# A nanobody against a bacterial HIT domain

Target, a HIT domain from Succinivibrionaceae: MSDCMYCEENDKLKSLMIKICDLSFSTLYLFKDQNHKGRCIVACKKHVNEIFELSDEERNMFFADVAKVAKAQKELFGANKINYGIFGDKMPHFHVHMVPKYEGALQWGGFFNDAGITPKHLSDEEYAALMDKIKAAVL

Starting nanobody: EVQLVESGGGLVQPGRSLTLSCAASGSIANVPFLGWYRQAPGKQRELVAAIVRTNKNYADSVKGRFTISRDNAKNSIYLQMNSLRPEDTALYYCARDTPNNPYRYYWGQGTQVTVSS

Structure prediction before any mutation:
Amino acid sequence: MSDCMYCEENDKLKSLMIKICDLSFSTLYLFKDQNHKGRCIVACKKHVNEIFELSDEERNMFFADVAKVAKAQKELFGANKINYGIFGDKMPHFHVHMVPKYEGALQWGGFFNDAGITPKHLSDEEYAALMDKIKAAVL
Amino acid sequence: EVQLVESGGGLVQPGRSLTLSCAASGSIANVPFLGWYRQAPGKQRELVAAIVRTNKNYADSVKGRFTISRDNAKNSIYLQMNSLRPEDTALYYCARDTPNNPYRYYWGQGTQVTVSS
Repeated sequence: MSDCMYCEENDKLKSLMIKICDLSFSTLYLFKDQNHKGRCIVACKKHVNEIFELSDEERNMFFADVAKVAKAQKELFGANKINYGIFGDKMPHFHVHMVPKYEGALQWGGFFNDAGITPKHLSDEEYAALMDKIKAAVL
Repeated sequence: EVQLVESGGGLVQPGRSLTLSCAASGSIANVPFLGWYRQAPGKQRELVAAIVRTNKNYADSVKGRFTISRDNAKNSIYLQMNSLRPEDTALYYCARDTPNNPYRYYWGQGTQVTVSS
């Protein structure tokens, strides 16, 4: 039994993101705040706090999933770069923020962060369309 | 506004083949996403096949049996369905990106495929 929002898939998780699908060693979520268009979370299927707790094989499987999502984001949305954020100070379950970035757009050339930025939430139909495209692109 | 019209559905016996077509009223040449979805009665709509830029992706249930393709000159998307099974019975829809809104795409009205002995 865990208090982890990723392990429980609880209401706290659902307030921040929407599950797209399972991948080989991860779960793929669409981040609800779409200020960075196409932003996703790749959460490790296994609850570990740090990447060194994974075996080499597990870590390779996880980062293969990350690469697949990054390729999908570039192909679908035309991102100029993907930023990868691995944090976890307050949510230790290993996960990666997958943040597409666009030249001339929000926070290009700097760190992505949410401080002082109003969340960009979409309609249910818009979320569904993004999720469908991303799911199709990672299979 | 782009219209998508599916055709080629029908009633077929298991093991047979069908080709579905989707005619778009506008250009598909630079569209990042083109897809085929299906929905069986009482089930949620599911992806069958997609073209994402140049890459073709397939649901596991159809991999090796179905092939997606496109003809940019005819603004058409195709789904070749071989070795059809009863569980392939569904209403098949094509979908594509909208040029100026990545949060939406256009759907066709669907074409029915029924696989029954």

The target site comprised two helical stretches, Lys74 to Phe77 and Glu126 to Ala137, bordered by loop residues including Lys37, Lys120, Leu122 and Leu139. Numbering is sequential along each chain and follows no antibody scheme. Every edit was made in the binder and compared with the reference, the best design so far. All structures and binding outcomes were computed, and none was measured.

## 1. Tyr103 to Asp

Tyr103, in CDR3, lay against target Lys37, Leu122, Glu126 and Leu130. With Asp there, the nanobody was predicted to bind far worse. No reliable pose emerged, but the edit probably removed nonpolar contact while bringing a negative charge near target Glu126.

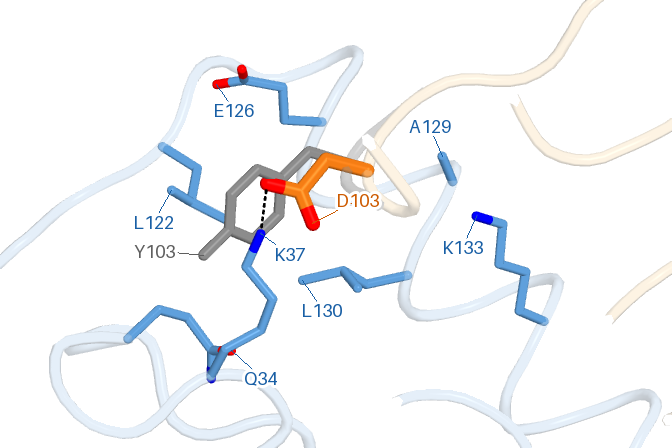
Tyr103 to Asp, with the old side chain gray, the new one orange, and target residues including Leu122, Glu126 and Leu130 blue. Throughout, dashed lines are the polar contacts of just the one model drawn; the text goes by what most predictions agree on, which may be fewer bonds.

## 2. Val52 to Arg

Val52, in CDR2, rested on target Leu76 and Ala137. Arg strongly disfavored predicted binding. The complex could not be modelled with confidence; a long, charged side chain presumably suited this small nonpolar patch poorly.

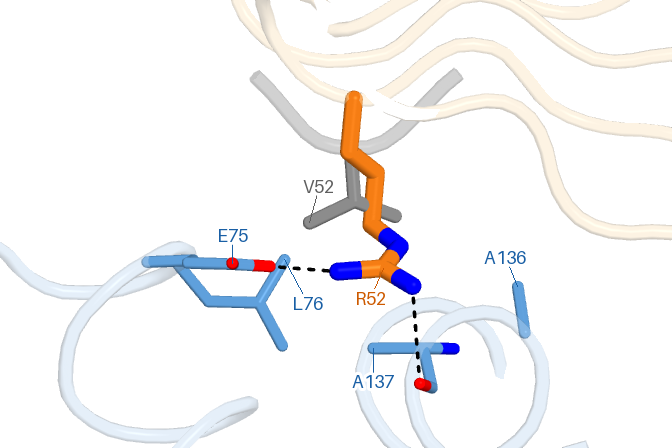
Val52 to Arg, beside target Glu75, Leu76, Ala136 and Ala137.

## 3. Asp97 to Tyr

Asp97, in CDR3, formed a salt bridge with target Lys133. Following the edit to Tyr, the binder was expected to hold the target far less tightly. Its placement was uncertain, but a neutral ring could not have preserved the charge pair.

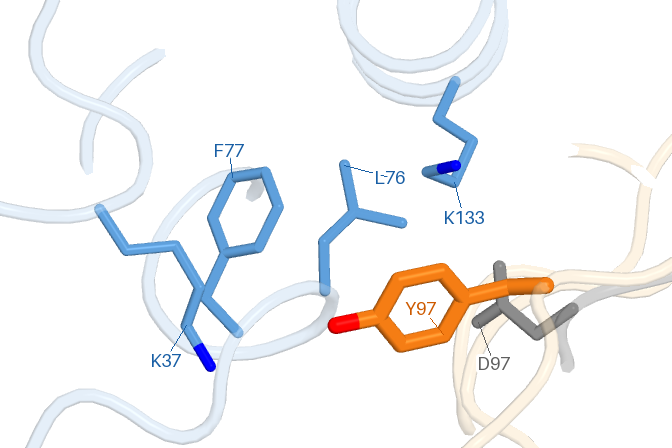
Asp97 to Tyr, near target Leu76, Phe77 and Lys133.

## 4. Arg104 to Trp

Arg104, in CDR3, hydrogen-bonded to target Lys133 through its own backbone. With Trp, the modelled complex was about equally stable, and the edit was not kept. The backbone bond survived, and the ring's new contacts with target Glu125 and Glu126 apparently added little.

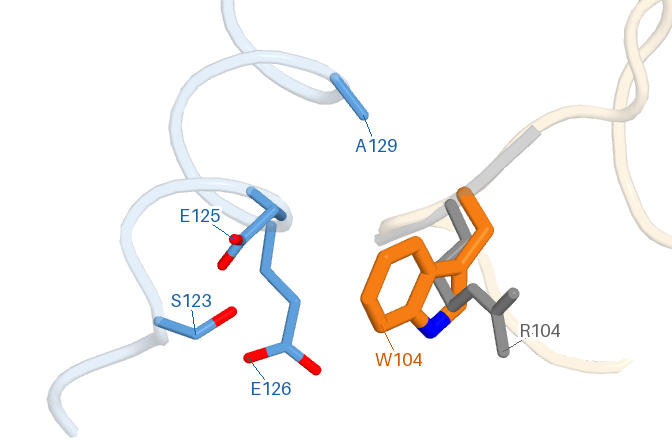
Arg104 to Trp, near target Glu125 and Glu126.

## 5. Tyr103 to Phe

This edit removed the hydroxyl from the ring that lay against target Lys37, Leu122, Glu126 and Leu130. Predicted binding was essentially unchanged, and Tyr stayed. Phe touched the same residues, suggesting that the ring mattered more than the hydroxyl. Elsewhere, binder Arg45 lost its salt bridge with target Asp132.

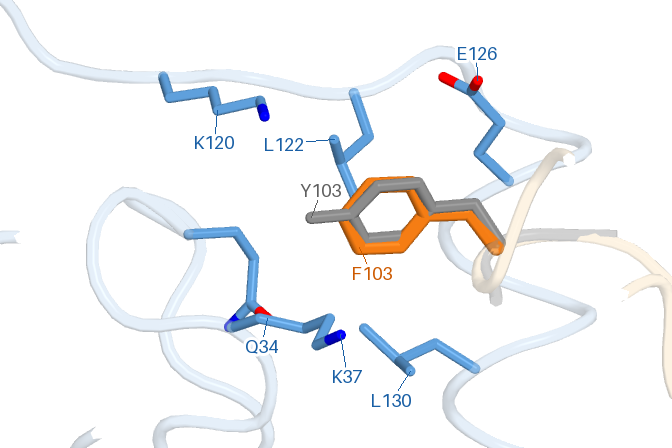
Tyr103 to Phe, among target Lys37, Leu122, Glu126 and Leu130.

## 6. Asp97 to Trp

Trp replaced the carboxylate paired with target Lys133. Applied to the reference, the edit heavily disfavored computed binding. There was no dependable pose to inspect, although lost charge and added bulk were both plausible causes.

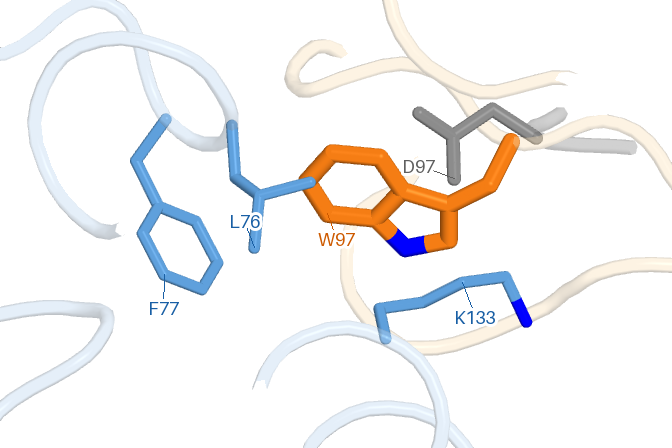
Asp97 to Trp, near target Leu76, Phe77 and Lys133.

## 7. Pro32 to Arg

Pro32, in CDR1, only grazed target Glu75 and Leu76. The Arg variant was predicted to bind more tightly and became the reference. Arg32 hydrogen-bonded to the backbone of target Glu75, while binder Arg53 gave up its bond to that backbone. Position 32 may have offered a donor the better approach.

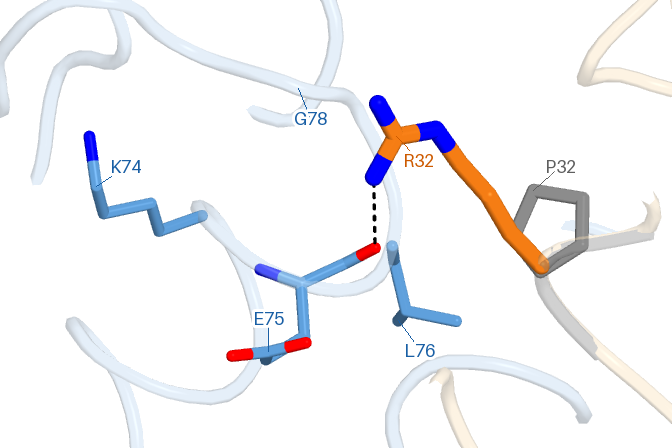
Pro32 to Arg, beside target Lys74, Glu75, Leu76 and Gly78.

## 8. Ala50 to Phe, Asp97 to Glu, Tyr105 to Gln

Ala50, in CDR2, brushed target Ala136, and Asp97 paired with target Lys133. Tyr105, in CDR3, covered target Ala129, Asp132 and Lys133 and hydrogen-bonded to that lysine's backbone. Following the three edits, the computed complex was far less stable. No trustworthy pose resulted. Crowding at position 50 was one possible cause, but the effects could not be separated.

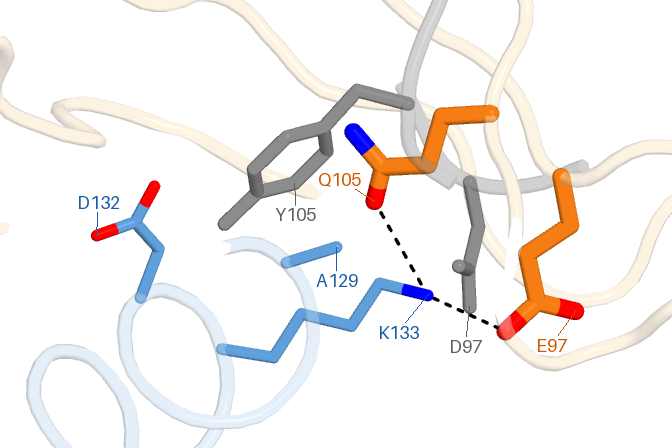
Tyr105 to Gln and Asp97 to Glu, with target Ala129, Asp132 and Lys133.

## 9. Asn55 to His

In the reference, Asn55 of CDR2 made only glancing contact with target Lys71 and Glu75. His left the nanobody binding about as well in the prediction and was not adopted. It formed a hydrogen bond to target Glu75, and binder Asn57 gained one to the backbone of target Ala137, seemingly without net benefit.

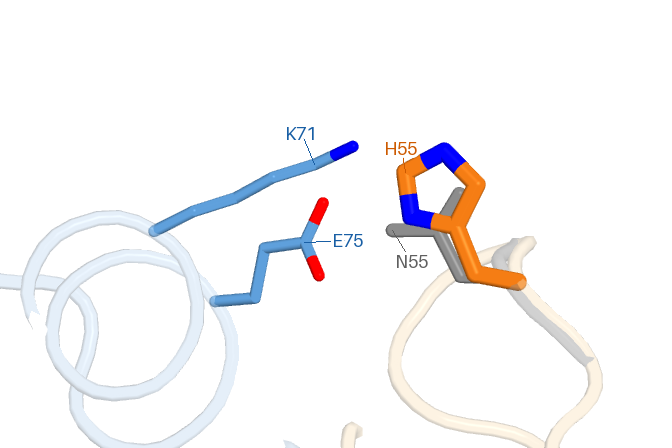
Asn55 to His, near target Lys71 and Glu75.

## 10. Asn57 to Ser

Asn57, in CDR2, hydrogen-bonded to the backbone of target Ala136. Ser greatly favored predicted binding and was carried forward. It kept the bond and also settled against that alanine, perhaps because a shorter side chain allowed a closer approach.

Other contacts shifted too. Binder Arg32 met target Leu76, framework Tyr37 hydrogen-bonded to target Asp132, and framework Leu47 moved against the same aspartate. Binder Phe33 and Leu47 left target Ala136, and binder Pro102 left target Lys37. The gain may therefore have reflected a wider reseating.

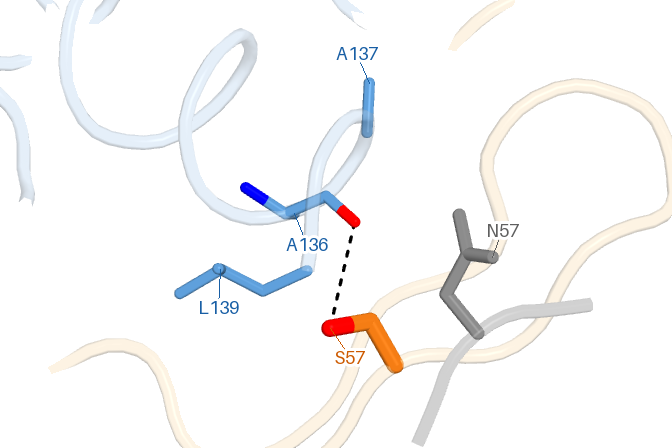
Asn57 to Ser, beside target Ala136, Ala137 and Leu139.

## 11. Ala50 to Tyr

The methyl group of Ala50 just reached target Ala136. Following the edit to Tyr, the binder was expected to bind far less tightly. It could not be placed reliably, possibly because the ring had no room.

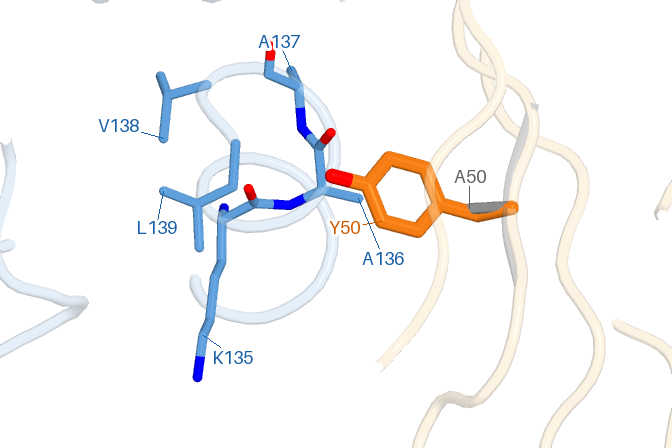
Ala50 to Tyr, overlaid on the reference pose, with target Lys135 through Leu139.

## 12. Val52 to Tyr

Val52 now touched target Leu76, Ala136 and Ala137. With Tyr, the modelled complex was much less stable. The ring kept those contacts and hydrogen-bonded to target Glu75, which also gained a salt bridge from binder Arg53. However, binder Ser57 lost its hold on target Ala136, and binder Arg32 left target Leu76. The extra bulk seemingly displaced better interactions than it created.

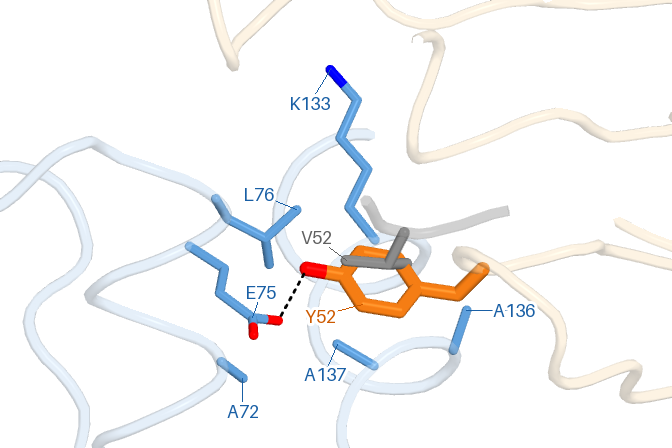
Val52 to Tyr, among target Glu75, Leu76, Ala136 and Ala137.

## 13. Arg104 to Lys

In this reference, Arg104 only skimmed target Glu126 and Lys133. Lys made no appreciable difference to predicted binding, and Arg stayed. The contacts remained faint, consistent with a side chain that contributed little.

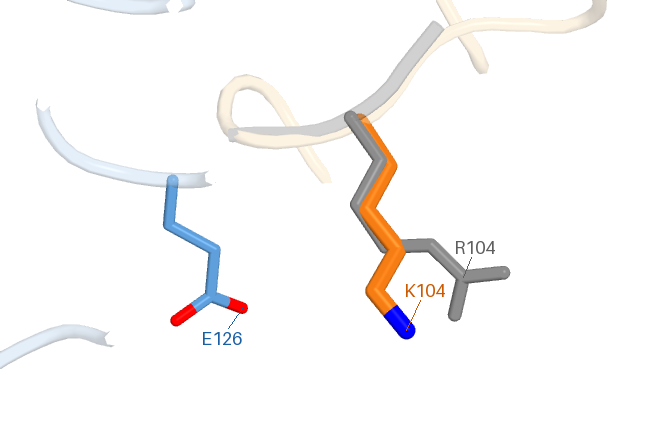
Arg104 to Lys, near target Glu126.

## 14. Tyr105 to Gly

Tyr105 lay over target Ala129 and Lys133. Applied to the reference, Gly disfavored computed binding. It made no persistent target contact, and although binder Pro102 regained target Lys37, this probably could not repay the lost packing on the helix.

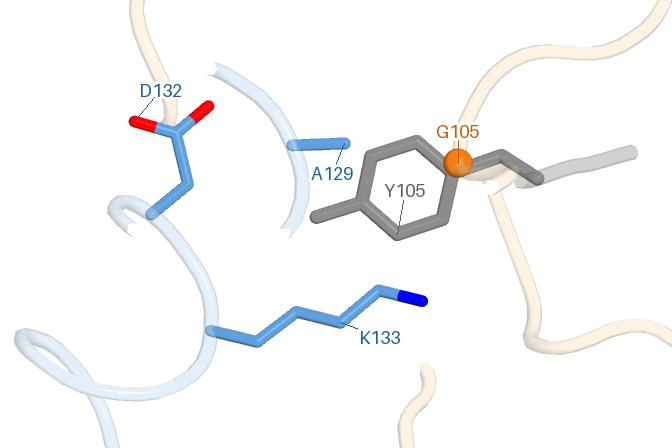
Tyr105 to Gly, beside target Ala129, Asp132 and Lys133.

## 15. Asn55 to His, Thr98 to Val, Tyr105 to Leu

Asn55 grazed target Glu75, Thr98 in CDR3 had no lasting target contact, and Tyr105 rested on target Ala129 and Lys133. Following these edits, the binder was predicted to bind more tightly, and all three entered the reference.

His55 hydrogen-bonded to the backbones of target Ala136 and Leu139 and leaned on target Ala137. Leu105 kept the tyrosine's contacts, while Val98 still had no steady partner on the target. Binder Pro102 and Tyr103 gained contact with target Lys37, and Tyr103 also reached target Lys120. The histidine's bonds may have helped, but that edit alone had been neutral on an earlier reference, so no single edit could be credited.

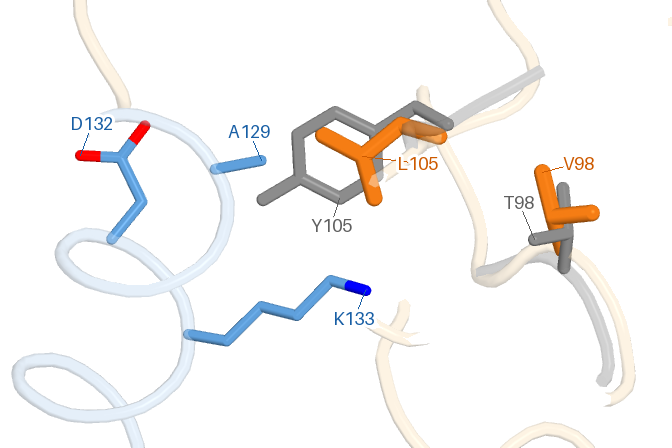
Tyr105 to Leu and Thr98 to Val, with target Ala129, Asp132 and Lys133.

## 16. Asp97 to Tyr

Asp97 still formed its salt bridge with target Lys133. With Tyr in this background, the predicted complex was far less stable. The ring merely brushed target Leu76, Phe77 and Lys133, and binder Arg104 lost its backbone bond to the lysine. Depriving that charge of its partners was the likely cost.

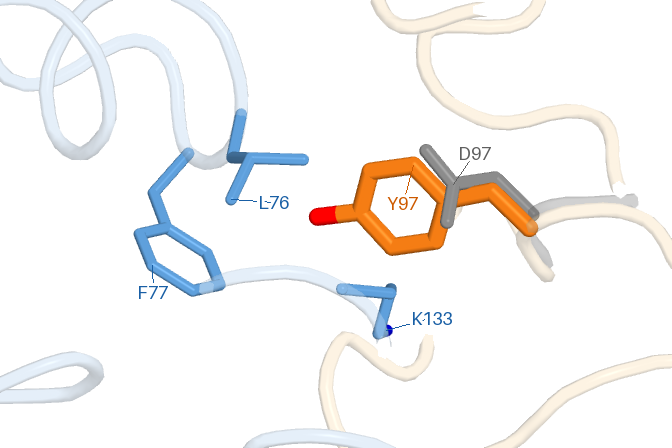
Asp97 to Tyr, beside target Leu76, Phe77 and Lys133.

## 17. Ala50 to Val

Ala50 remained in light contact with target Ala136. Val made the nanobody a far worse predicted binder. It pressed on that alanine, as did binder Phe33 and Leu47, while binder Tyr37 and Leu47 lost target Asp132. Even modest bulk here apparently pushed the framework off its seat.

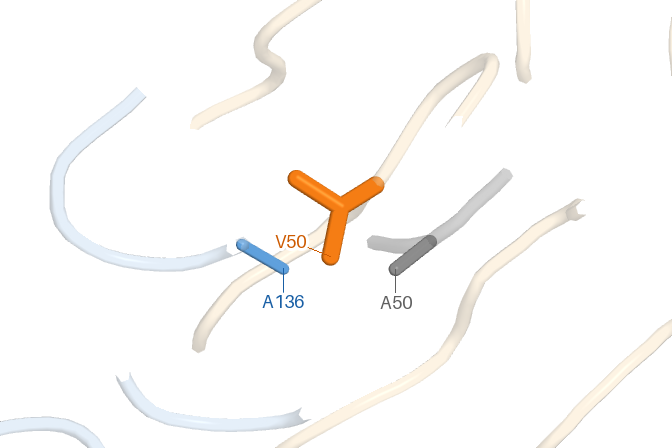
Ala50 to Val, beside target Ala136.

## The best design and its interface

The best design was that of trial 15, with Arg32, His55, Ser57, Val98 and Leu105. It was predicted to bind far better than the start, and its interface was modelled with confidence.

Final nanobody: EVQLVESGGGLVQPGRSLTLSCAASGSIANVRFLGWYRQAPGKQRELVAAIVRTHKSYADSVKGRFTISRDNAKNSIYLQMNSLRPEDTALYYCARDVPNNPYRLYWGQGTQVTVSS

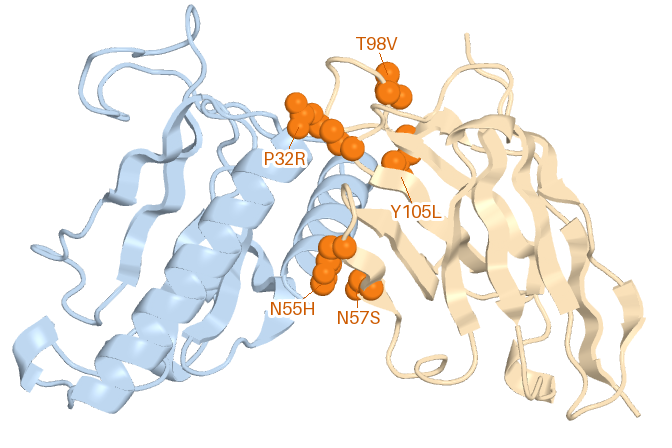
The final complex, with the target pale blue, the binder pale orange, and side chains that differ from the start as orange spheres.

The predictions favored a binder built around target Lys133, with Asp97 supplying the countercharge and the backbones of binder Pro102 and Arg104 accepting hydrogen bonds. Nearby, they favored an aromatic ring at binder position 103, against target Leu122 and Leu130, and a sizeable hydrophobic side chain, Leu or Tyr, at 105. Position 104 tolerated Arg, Lys and Trp alike.

Around target Ala136 and Ala137, the preferred binder residues were small: Ala50, Val52 and Ser57. Hydrogen bonds from binder Arg32, His55 and Ser57 to the target backbone, and from framework Tyr37 to target Asp132, completed the favored arrangement.

The predictions argued against enlarging binder positions 50 or 52, exchanging Asp97 for an aromatic residue, placing Asp at 103, or removing the side chain at 105. Added contacts did not compensate when bulk disturbed the surrounding fit.